Biochemist: A tryptophan sits on a strand in the middle of this site. The target is the rhizopine catabolism protein MocC from Pseudomonadota: MAQRWASRINHVHCKDVRADVLADVKNRKTSFLDAVLSGVFTVPGDGCVDYPPIMRLLKAQDYHGWLVVEAEQDPAIAHPLTYARLGYNNLSRLARDAGLI

The starting design is a 92-residue minibinder: MDLADTEEVIEEVEAALERLERGEVDESSKGGGPFIGVEDQDPAFPYAIIPLAGPPPKNASPEQVREMKRVARRSLRKLRRYRRELRARLAQ

Backbone model:
């Protein structure tokens, strides 16, 4: 059952968060937009999300779909091309280390 | 993104699409996927990086390759529109 669910998923959106900013956002109970502007969200590998176990799970499920770099960021403080390349390079390394690609 | 960045990404996606059309594959891959892409973060910033991971895995299905081409073509249309808009603003 779970194996068929995994094979029906075509896109996994990979995001990351900065732990120190997240703690501050939670303490202040800020809005989602204010959280984005504070820089809490980032690309995979640039934050605190523990990706190696996630990649191993995808490997165990024989995942063949897309891994998509995504981050809700303010382009005024997070240059889009720079972060796109960072997330792509990090996600590629994480997937390769787990034998997924 | 400025015009130079946009031109660079256009060239990268054009090269990637050309490799896909030639049937180039990543011989070092385990095969069959997954594929890595970047989703646009801004409605004005086109989905730009497919497949900047290099060629598809050697065992990618014909359907997966068609999807990669489709996404690359869509990205190019968005990037070229964005480039036209940037050029028009600079001409003002």
């Amino acid at each position: 059952m779970a194996q068929r669910w995994a094979s029906r998923i075509n896109h996994v959106h990979c995001k990351d968060v900065r732990a120190d900013v997240l703690a501050d956002v939670k303490n202040r109970k800020t809005s989602f937009l204010d959280a984005v502007l504070s820089g809490v969200f980032t690309v995979p590998g640039d934050g605190c999300v523990d990706y190696p176990p996630i990649m191993r799970l995808l490997k165990a499920q024989d995942y063949h779909g897309w891994l998509v770099v995504e981050a809700e960021q303010d382009p005024a403080i997070a240059h889009p091309l720079t972060y796109a390349r960072l997330g792509y390079n990090n996600l590629s390394r994480l997937a390769r280390d787990a034998g997924l690609i | 993104m400025d015009l130079a960045d946009t031109e660079e990404v256009i060239e990268e996606v054009e090269a990637a699409l050309e490799r896909l059309e030639r049937g180039e594959v990543d011989e070092s891959s385990k095969g069959g996927g997954p594929f890595i892409g970047v989703e646009d973060q801004d409605p004005a910033f086109p989905y730009a990086i497919i497949p900047l991971a290099g060629p598809p895995p050697k065992n990618a299905s014909p359907e997966q390759v068609r999807e990669m081409k489709r996404v690359a073509r869509r990205s190019l249309r968005k990037l070229r529109r964005y480039r036209r808009e940037l050029r028009a603003r600079l001409a003002q």

How do they meet?

Structural biologist: Every structure and binding outcome here comes from prediction, not measurement. Binder residues F35 to E39 pair with the target strand carrying that tryptophan, W66, while the binder's first helix lies against the target's L81 and R85. Each variant is compared with the template, the best design so far.

Biochemist: Does Q41A+P55N favour or disfavour binding?

Structural biologist: It is predicted to do neither, so the template stays. Both are binder loop positions. Q41 only grazes the target's V69, E70 and A71, and neither alanine there nor either residue at 55 makes steady contact, so there seems little to lose.

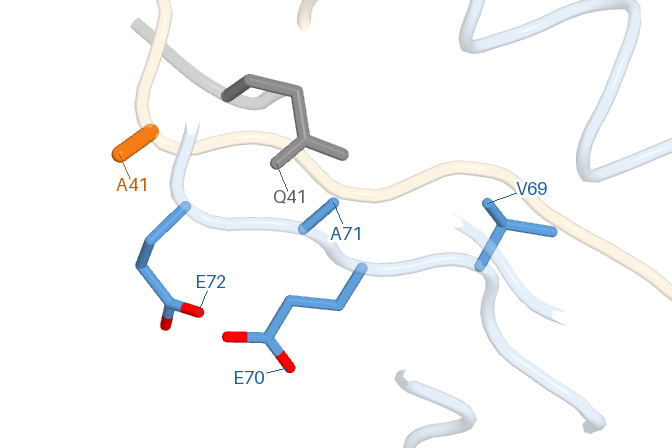
Q41A beside target V69, E70, A71 and E72, with the old side chain gray, the new orange and target residues blue. Throughout, dashed lines are the polar contacts of just the one model drawn; only those that persist from model to model count as bonds in the text.

Biochemist: Say we introduce P55K+R74E. Gain, loss or no real change?

Structural biologist: A predicted gain, and this becomes the template. Neither the loop position nor 74, in the second helix, holds the target before or after, so any effect is presumably indirect. Elsewhere, binder I49 now meets target H11 and V68, and binder E67 hydrogen-bonds to target W66.

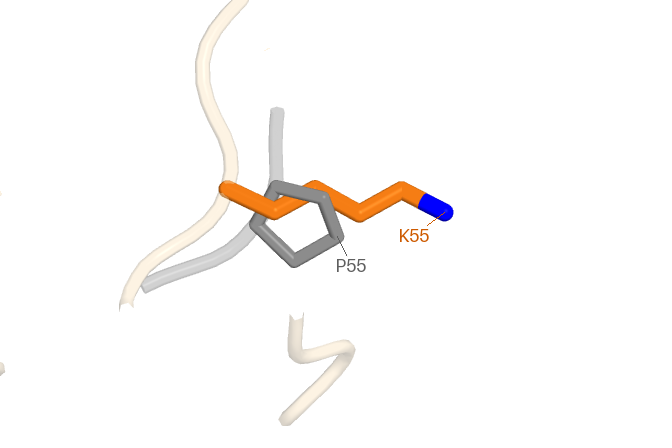
P55K, with no target residue near enough to draw.

Biochemist: Is E12F+V38F affinity-enhancing, reducing or neutral?

Structural biologist: Affinity-reducing in the model, with a shifted pose. In the first helix, F12 trades a salt bridge with target R85 for contact with L81, and binder E8 loses its bridge too. On the strand, F38 keeps the target's V69 and A84 but loses Y88. Lost charge pairing or excess bulk could be responsible.

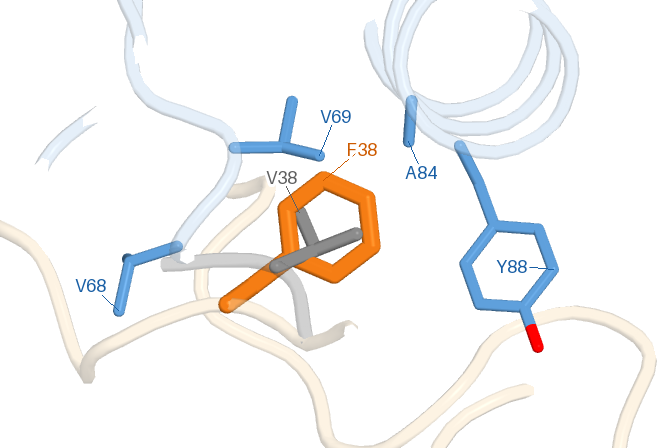
V38F among target V68, V69, A84 and Y88.

Biochemist: How's binding affected by G37F+L52Y?

Structural biologist: Very negatively, by prediction, and the pose moves. Binder G37 forms backbone hydrogen bonds with target L67 and V69, whereas phenylalanine merely brushes V69. In the loop, Y52 loses leucine's contact with target Y88. The paired strands probably lack room for a ring, though either mutation may contribute.

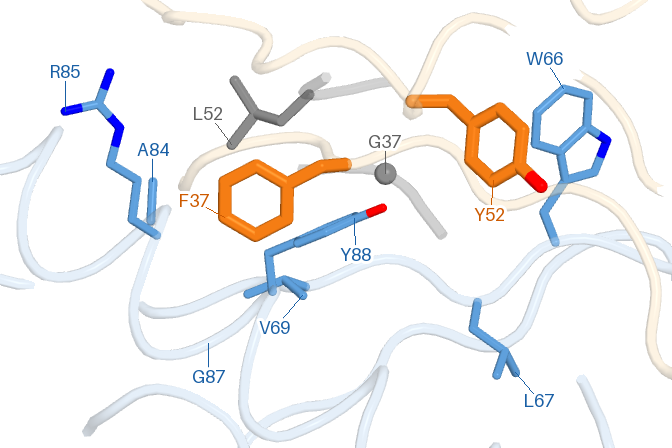
G37F+L52Y with target W66, L67, V69, A84, R85, G87 and Y88.

Biochemist: Is L52A+R70F favourable or unfavourable?

Structural biologist: Unfavourable, the model says. Alanine hardly reaches target Y88, and binder I49 slips off target H11 and V68. Position 70, in the binder's second helix, has no steady contact either way. Leucine may help seat the loop, but its role isn't isolated.

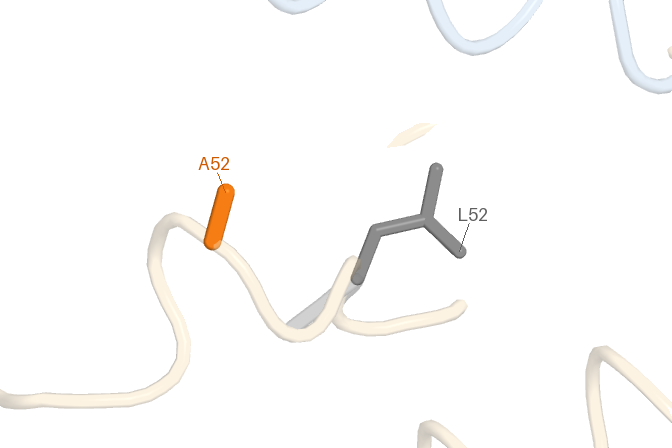
L52A, the old binder overlaid on the new pose, with no target residue close enough to draw.

Biochemist: Gain, loss or no change with G37A+Q41A?

Structural biologist: A computed loss. A37 keeps the strand's hydrogen bonds and touches target W66, but binder P51 leaves that ring and I49 leaves target H11 and V68. A41 gives up the hydrogen bond glutamine makes to target E70 in this template. Q41A was tolerated earlier, so I suspect crowding by the new methyl at 37, though the background differs.

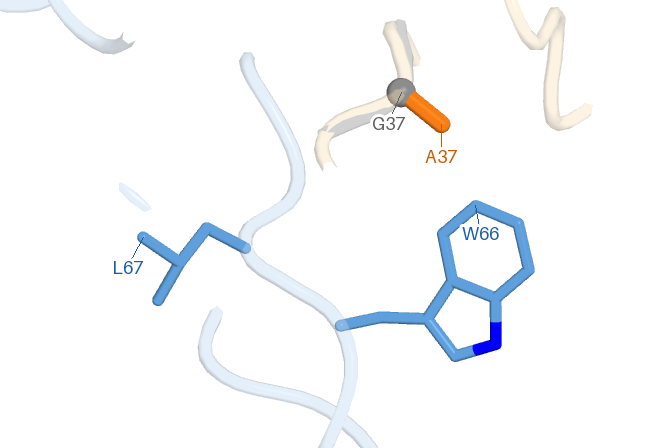
G37A next to target W66 and L67.

Biochemist: How would you categorise K30L+E67V?

Structural biologist: As strongly affinity-reducing in prediction. The binder has no reliable placement, so new contacts can't be read. Its loop residue K30 only skimmed target I101, while E67, in the second helix, rested against target I9 and W66 and hydrogen-bonded to the latter. Valine cannot make that bond, which is one plausible cause.

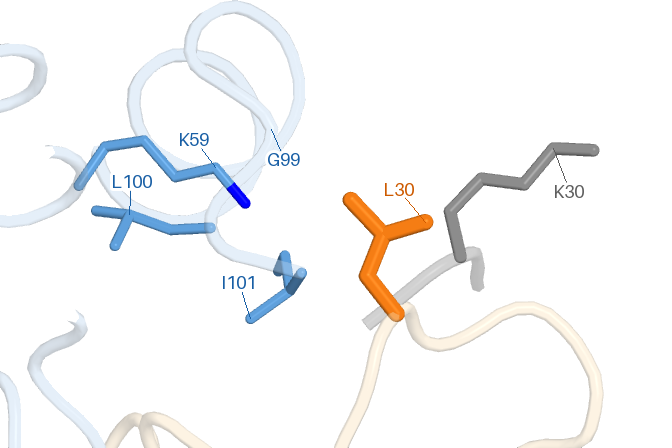
K30L near target K59, G99, L100 and I101.

Biochemist: What does Q64T+E67K do to binding?

Structural biologist: It is expected to weaken it greatly, and the pose shifts. K67 still touches target W66 but hydrogen-bonds to H11 instead and leaves I9. In the same helix, T64 loses glutamine's faint contact with target H64. Lysine cannot accept tryptophan's hydrogen bond as glutamate can, which may matter.

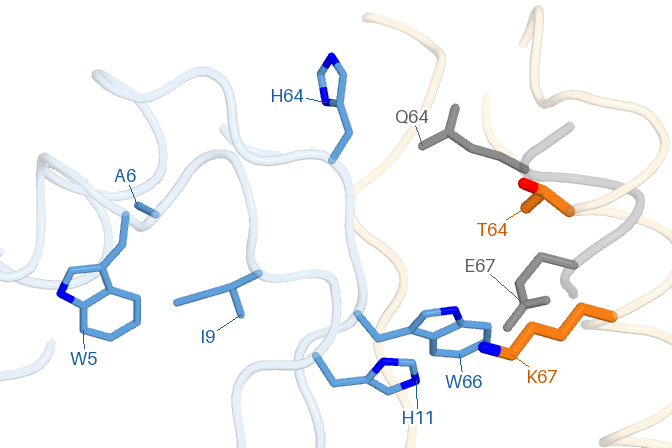
Q64T+E67K with target W5, A6, I9, H11, H64 and W66.

Biochemist: Does I49Y+R66N help or hinder?

Structural biologist: It hinders predicted binding. Binder I49 nestles from its loop against target H11, W66 and V68; tyrosine keeps none of these, and binder P51 also leaves W66. Position 66 of the binder's second helix makes no steady contact in either form, so a poor fit for tyrosine seems likelier.

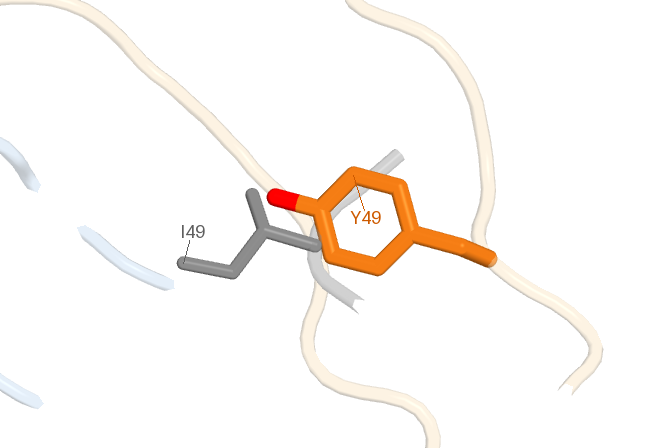
I49Y, the old binder overlaid on the new pose, with no target residue within drawing range.

Biochemist: Suppose we make E39L+E67D. Gain, loss or neither?

Structural biologist: No real change is predicted. Just past the binder's strand, L39 keeps the backbone bond to target V69. It loses a hydrogen bond to target H13 but removes a like charge beside E70, perhaps an even trade. D67 leaves target I9 yet retains the W66 hydrogen bond, unlike lysine, suggesting that an acid is what suits this spot.

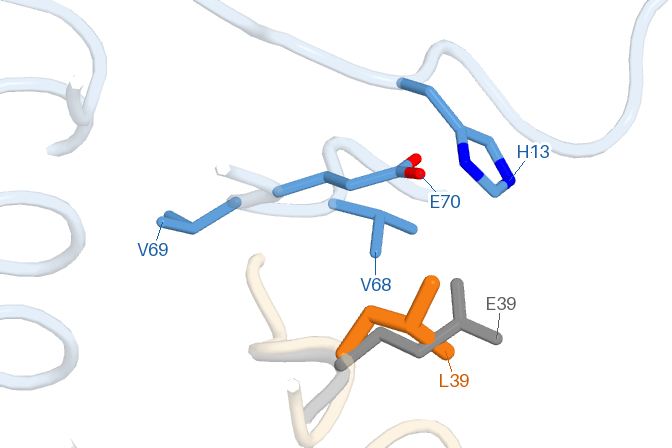
E39L beside target H13, V68, V69 and E70.

Biochemist: Which category for E8W+R70H?

Structural biologist: Affinity-reducing, as computed. W8 lies against target L81 and R85, but the first helix loses its salt bridges to R85, from both E8 and E12. Binder position 70 again makes no steady contact. Aromatic surface appears a poor substitute for charge pairing here.

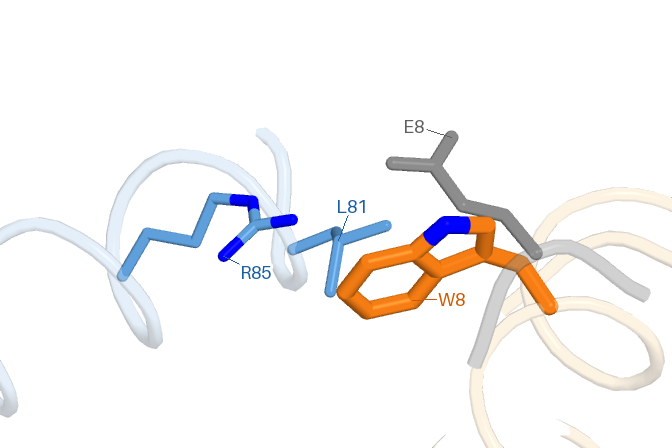
E8W against target L81 and R85.

Biochemist: How does binding respond to I36L+I49Y?

Structural biologist: Negatively, in the prediction. On the binder's strand, L36 keeps target Y88, L91 and S92 but exchanges L67 for I101. Y49 again abandons the target's W66 patch, only grazing L81 and A84. Since I49Y also featured in an earlier loss, I can't convict the leucine.

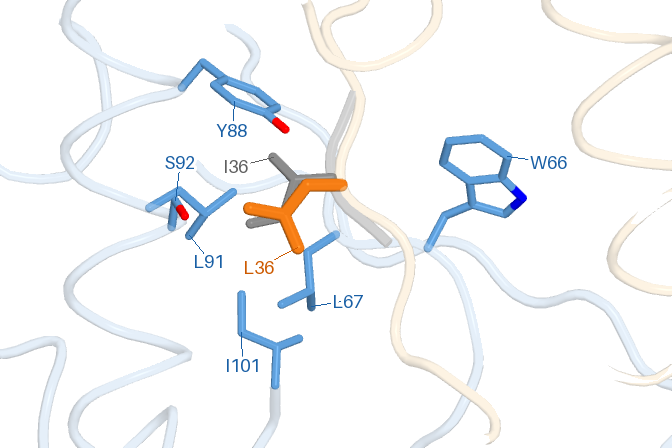
I36L among target W66, L67, Y88, L91, S92 and I101.

Biochemist: Does E18A+D40I favour or disfavour binding?

Structural biologist: It strongly favours modelled binding and becomes the template. Position 18, in the first helix, stays clear of the target. In the loop, D40 had no steady contact, and isoleucine lightly touches target P80 and A84, a nonpolar surface that may suit it better. Binder G33 gains a backbone hydrogen bond to target H64 and E39 settles against target V68 and E70, while I49 leaves H11. These modest changes don't fully explain so large a gain.

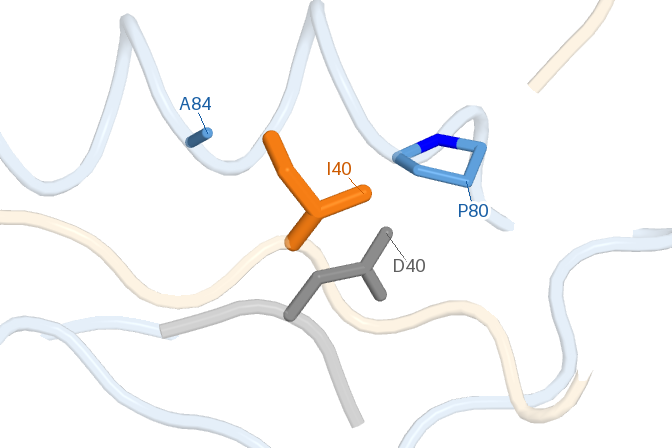
D40I near target P80 and A84.

Biochemist: And P34T+V38A: gain, loss or no change?

Structural biologist: No real change in the model. Just before the binder's strand, T34 keeps proline's contacts with target L67, L100 and I101 and hydrogen-bonds to the backbone of Y63. A38 still reaches target V69, A84 and Y88. Position 38 thus seems to tolerate shrinking, whereas the phenylalanine variant suffered.

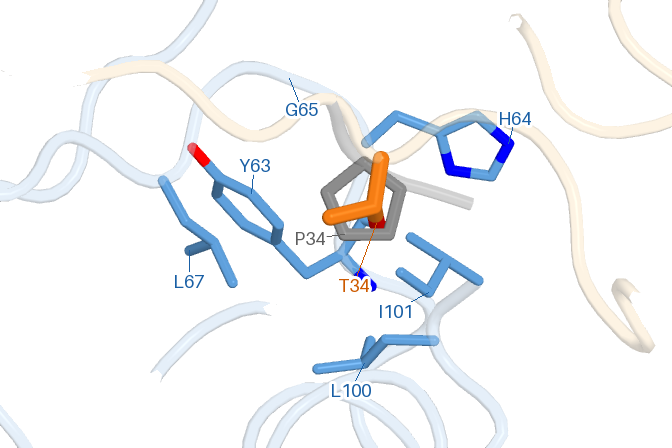
P34T with target Y63, H64, G65, L67, L100 and I101.

Biochemist: Categorise G37A+I40T.

Structural biologist: Sharply affinity-reducing, by prediction. A37 again keeps its backbone bonds and touches target W66, T40 loses the light contact with target P80 and A84, and binder G33 loses its bond to H64. Every variant replacing G37 has fared worse, but here the more polar threonine could share the blame.

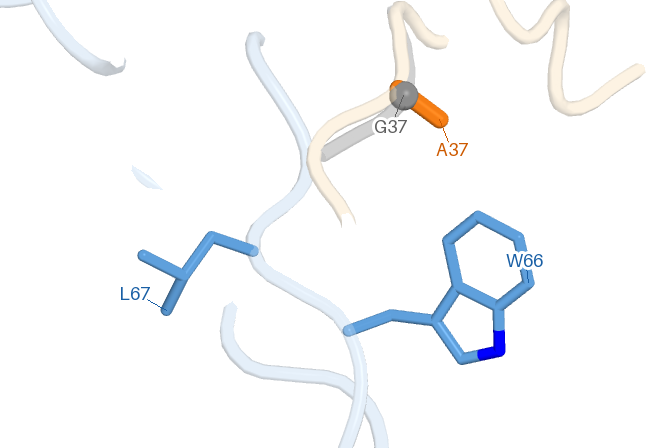
G37A alongside target W66 and L67.

Biochemist: How's binding affected by D5P+F35W?

Structural biologist: The prediction is strongly negative. P5 touches target H79 and L81 but loses aspartate's hydrogen bond to H79, and proline may disturb the first helix. W35 preserves the strand pairing and contact with target W66, yet binder E67 loses its hydrogen bond to that ring. The larger side chain may crowd it, though I can't separate the two mutations.

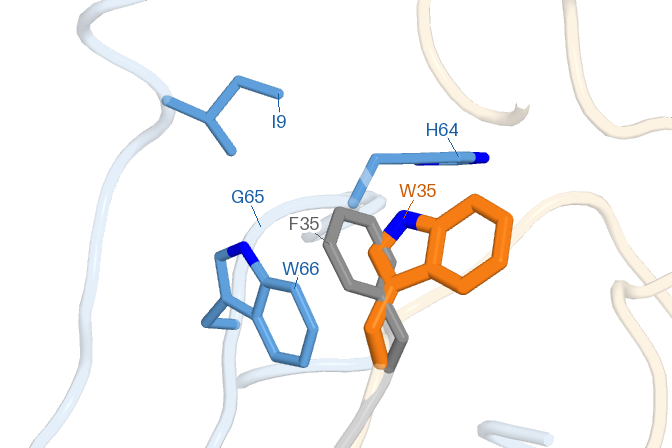
F35W beside target I9, H64, G65 and W66.

Biochemist: Is D42F+Q64S favourable or unfavourable?

Structural biologist: Very unfavourable, as modelled. In this template, the binder's loop residue D42 sits against target P75 and P80, and phenylalanine loses both. Binder Q64 leans on target H64 and hydrogen-bonds to its backbone, while serine, probably too short, only brushes I9. Either loss could matter.

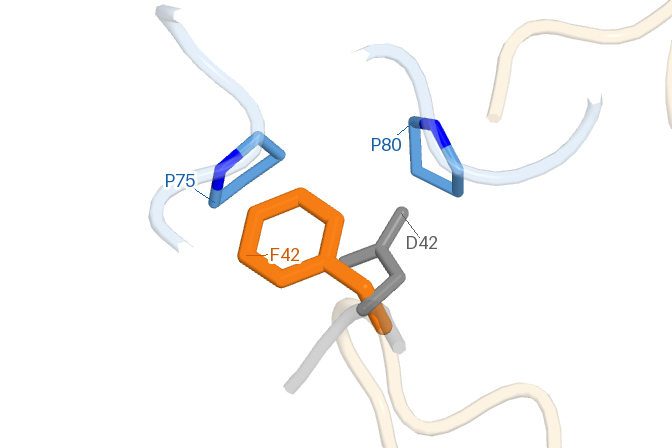
D42F near target P75 and P80.

Biochemist: Which design comes out best overall?

Structural biologist: The one carrying P55K+R74E+E18A+D40I, predicted to bind far better than the start, with a confidently modelled interface: MDLADTEEVIEEVEAALARLERGEVDESSKGGGPFIGVEIQDPAFPYAIIPLAGKPPKNASPEQVREMKRVARESLRKLRRYRRELRARLAQ

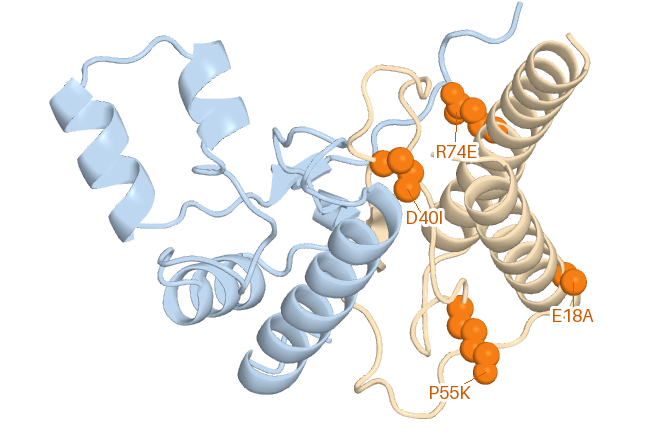
The final complex, target pale blue and binder pale orange, with side chains that differ from the start as orange spheres.

Biochemist: So what does this target want from a binder?

Structural biologist: Mutations came in pairs, so single-position lessons are inferences. The predictions favour a binder strand paired with target G65 to V69, with phenylalanine at 35, glycine at 37, something small and nonpolar at 38, and isoleucine at 36 facing target L67, Y88 and L91. Around target W66, they favour binder I49 and an acid at 67, with Q64 reaching target H64. The binder's first helix does best with D5 at target H79 and glutamates at 8 and 12 facing R85. In the binder's loops, they favour I40 and D42 near target P80, and leucine at 52 near Y88, while 34 and 39 tolerate some change.

They disfavour any side chain at binder position 37, giving up the acids that meet target R85 and W66, and larger aromatics at 35, 38, 42, 49 or 52.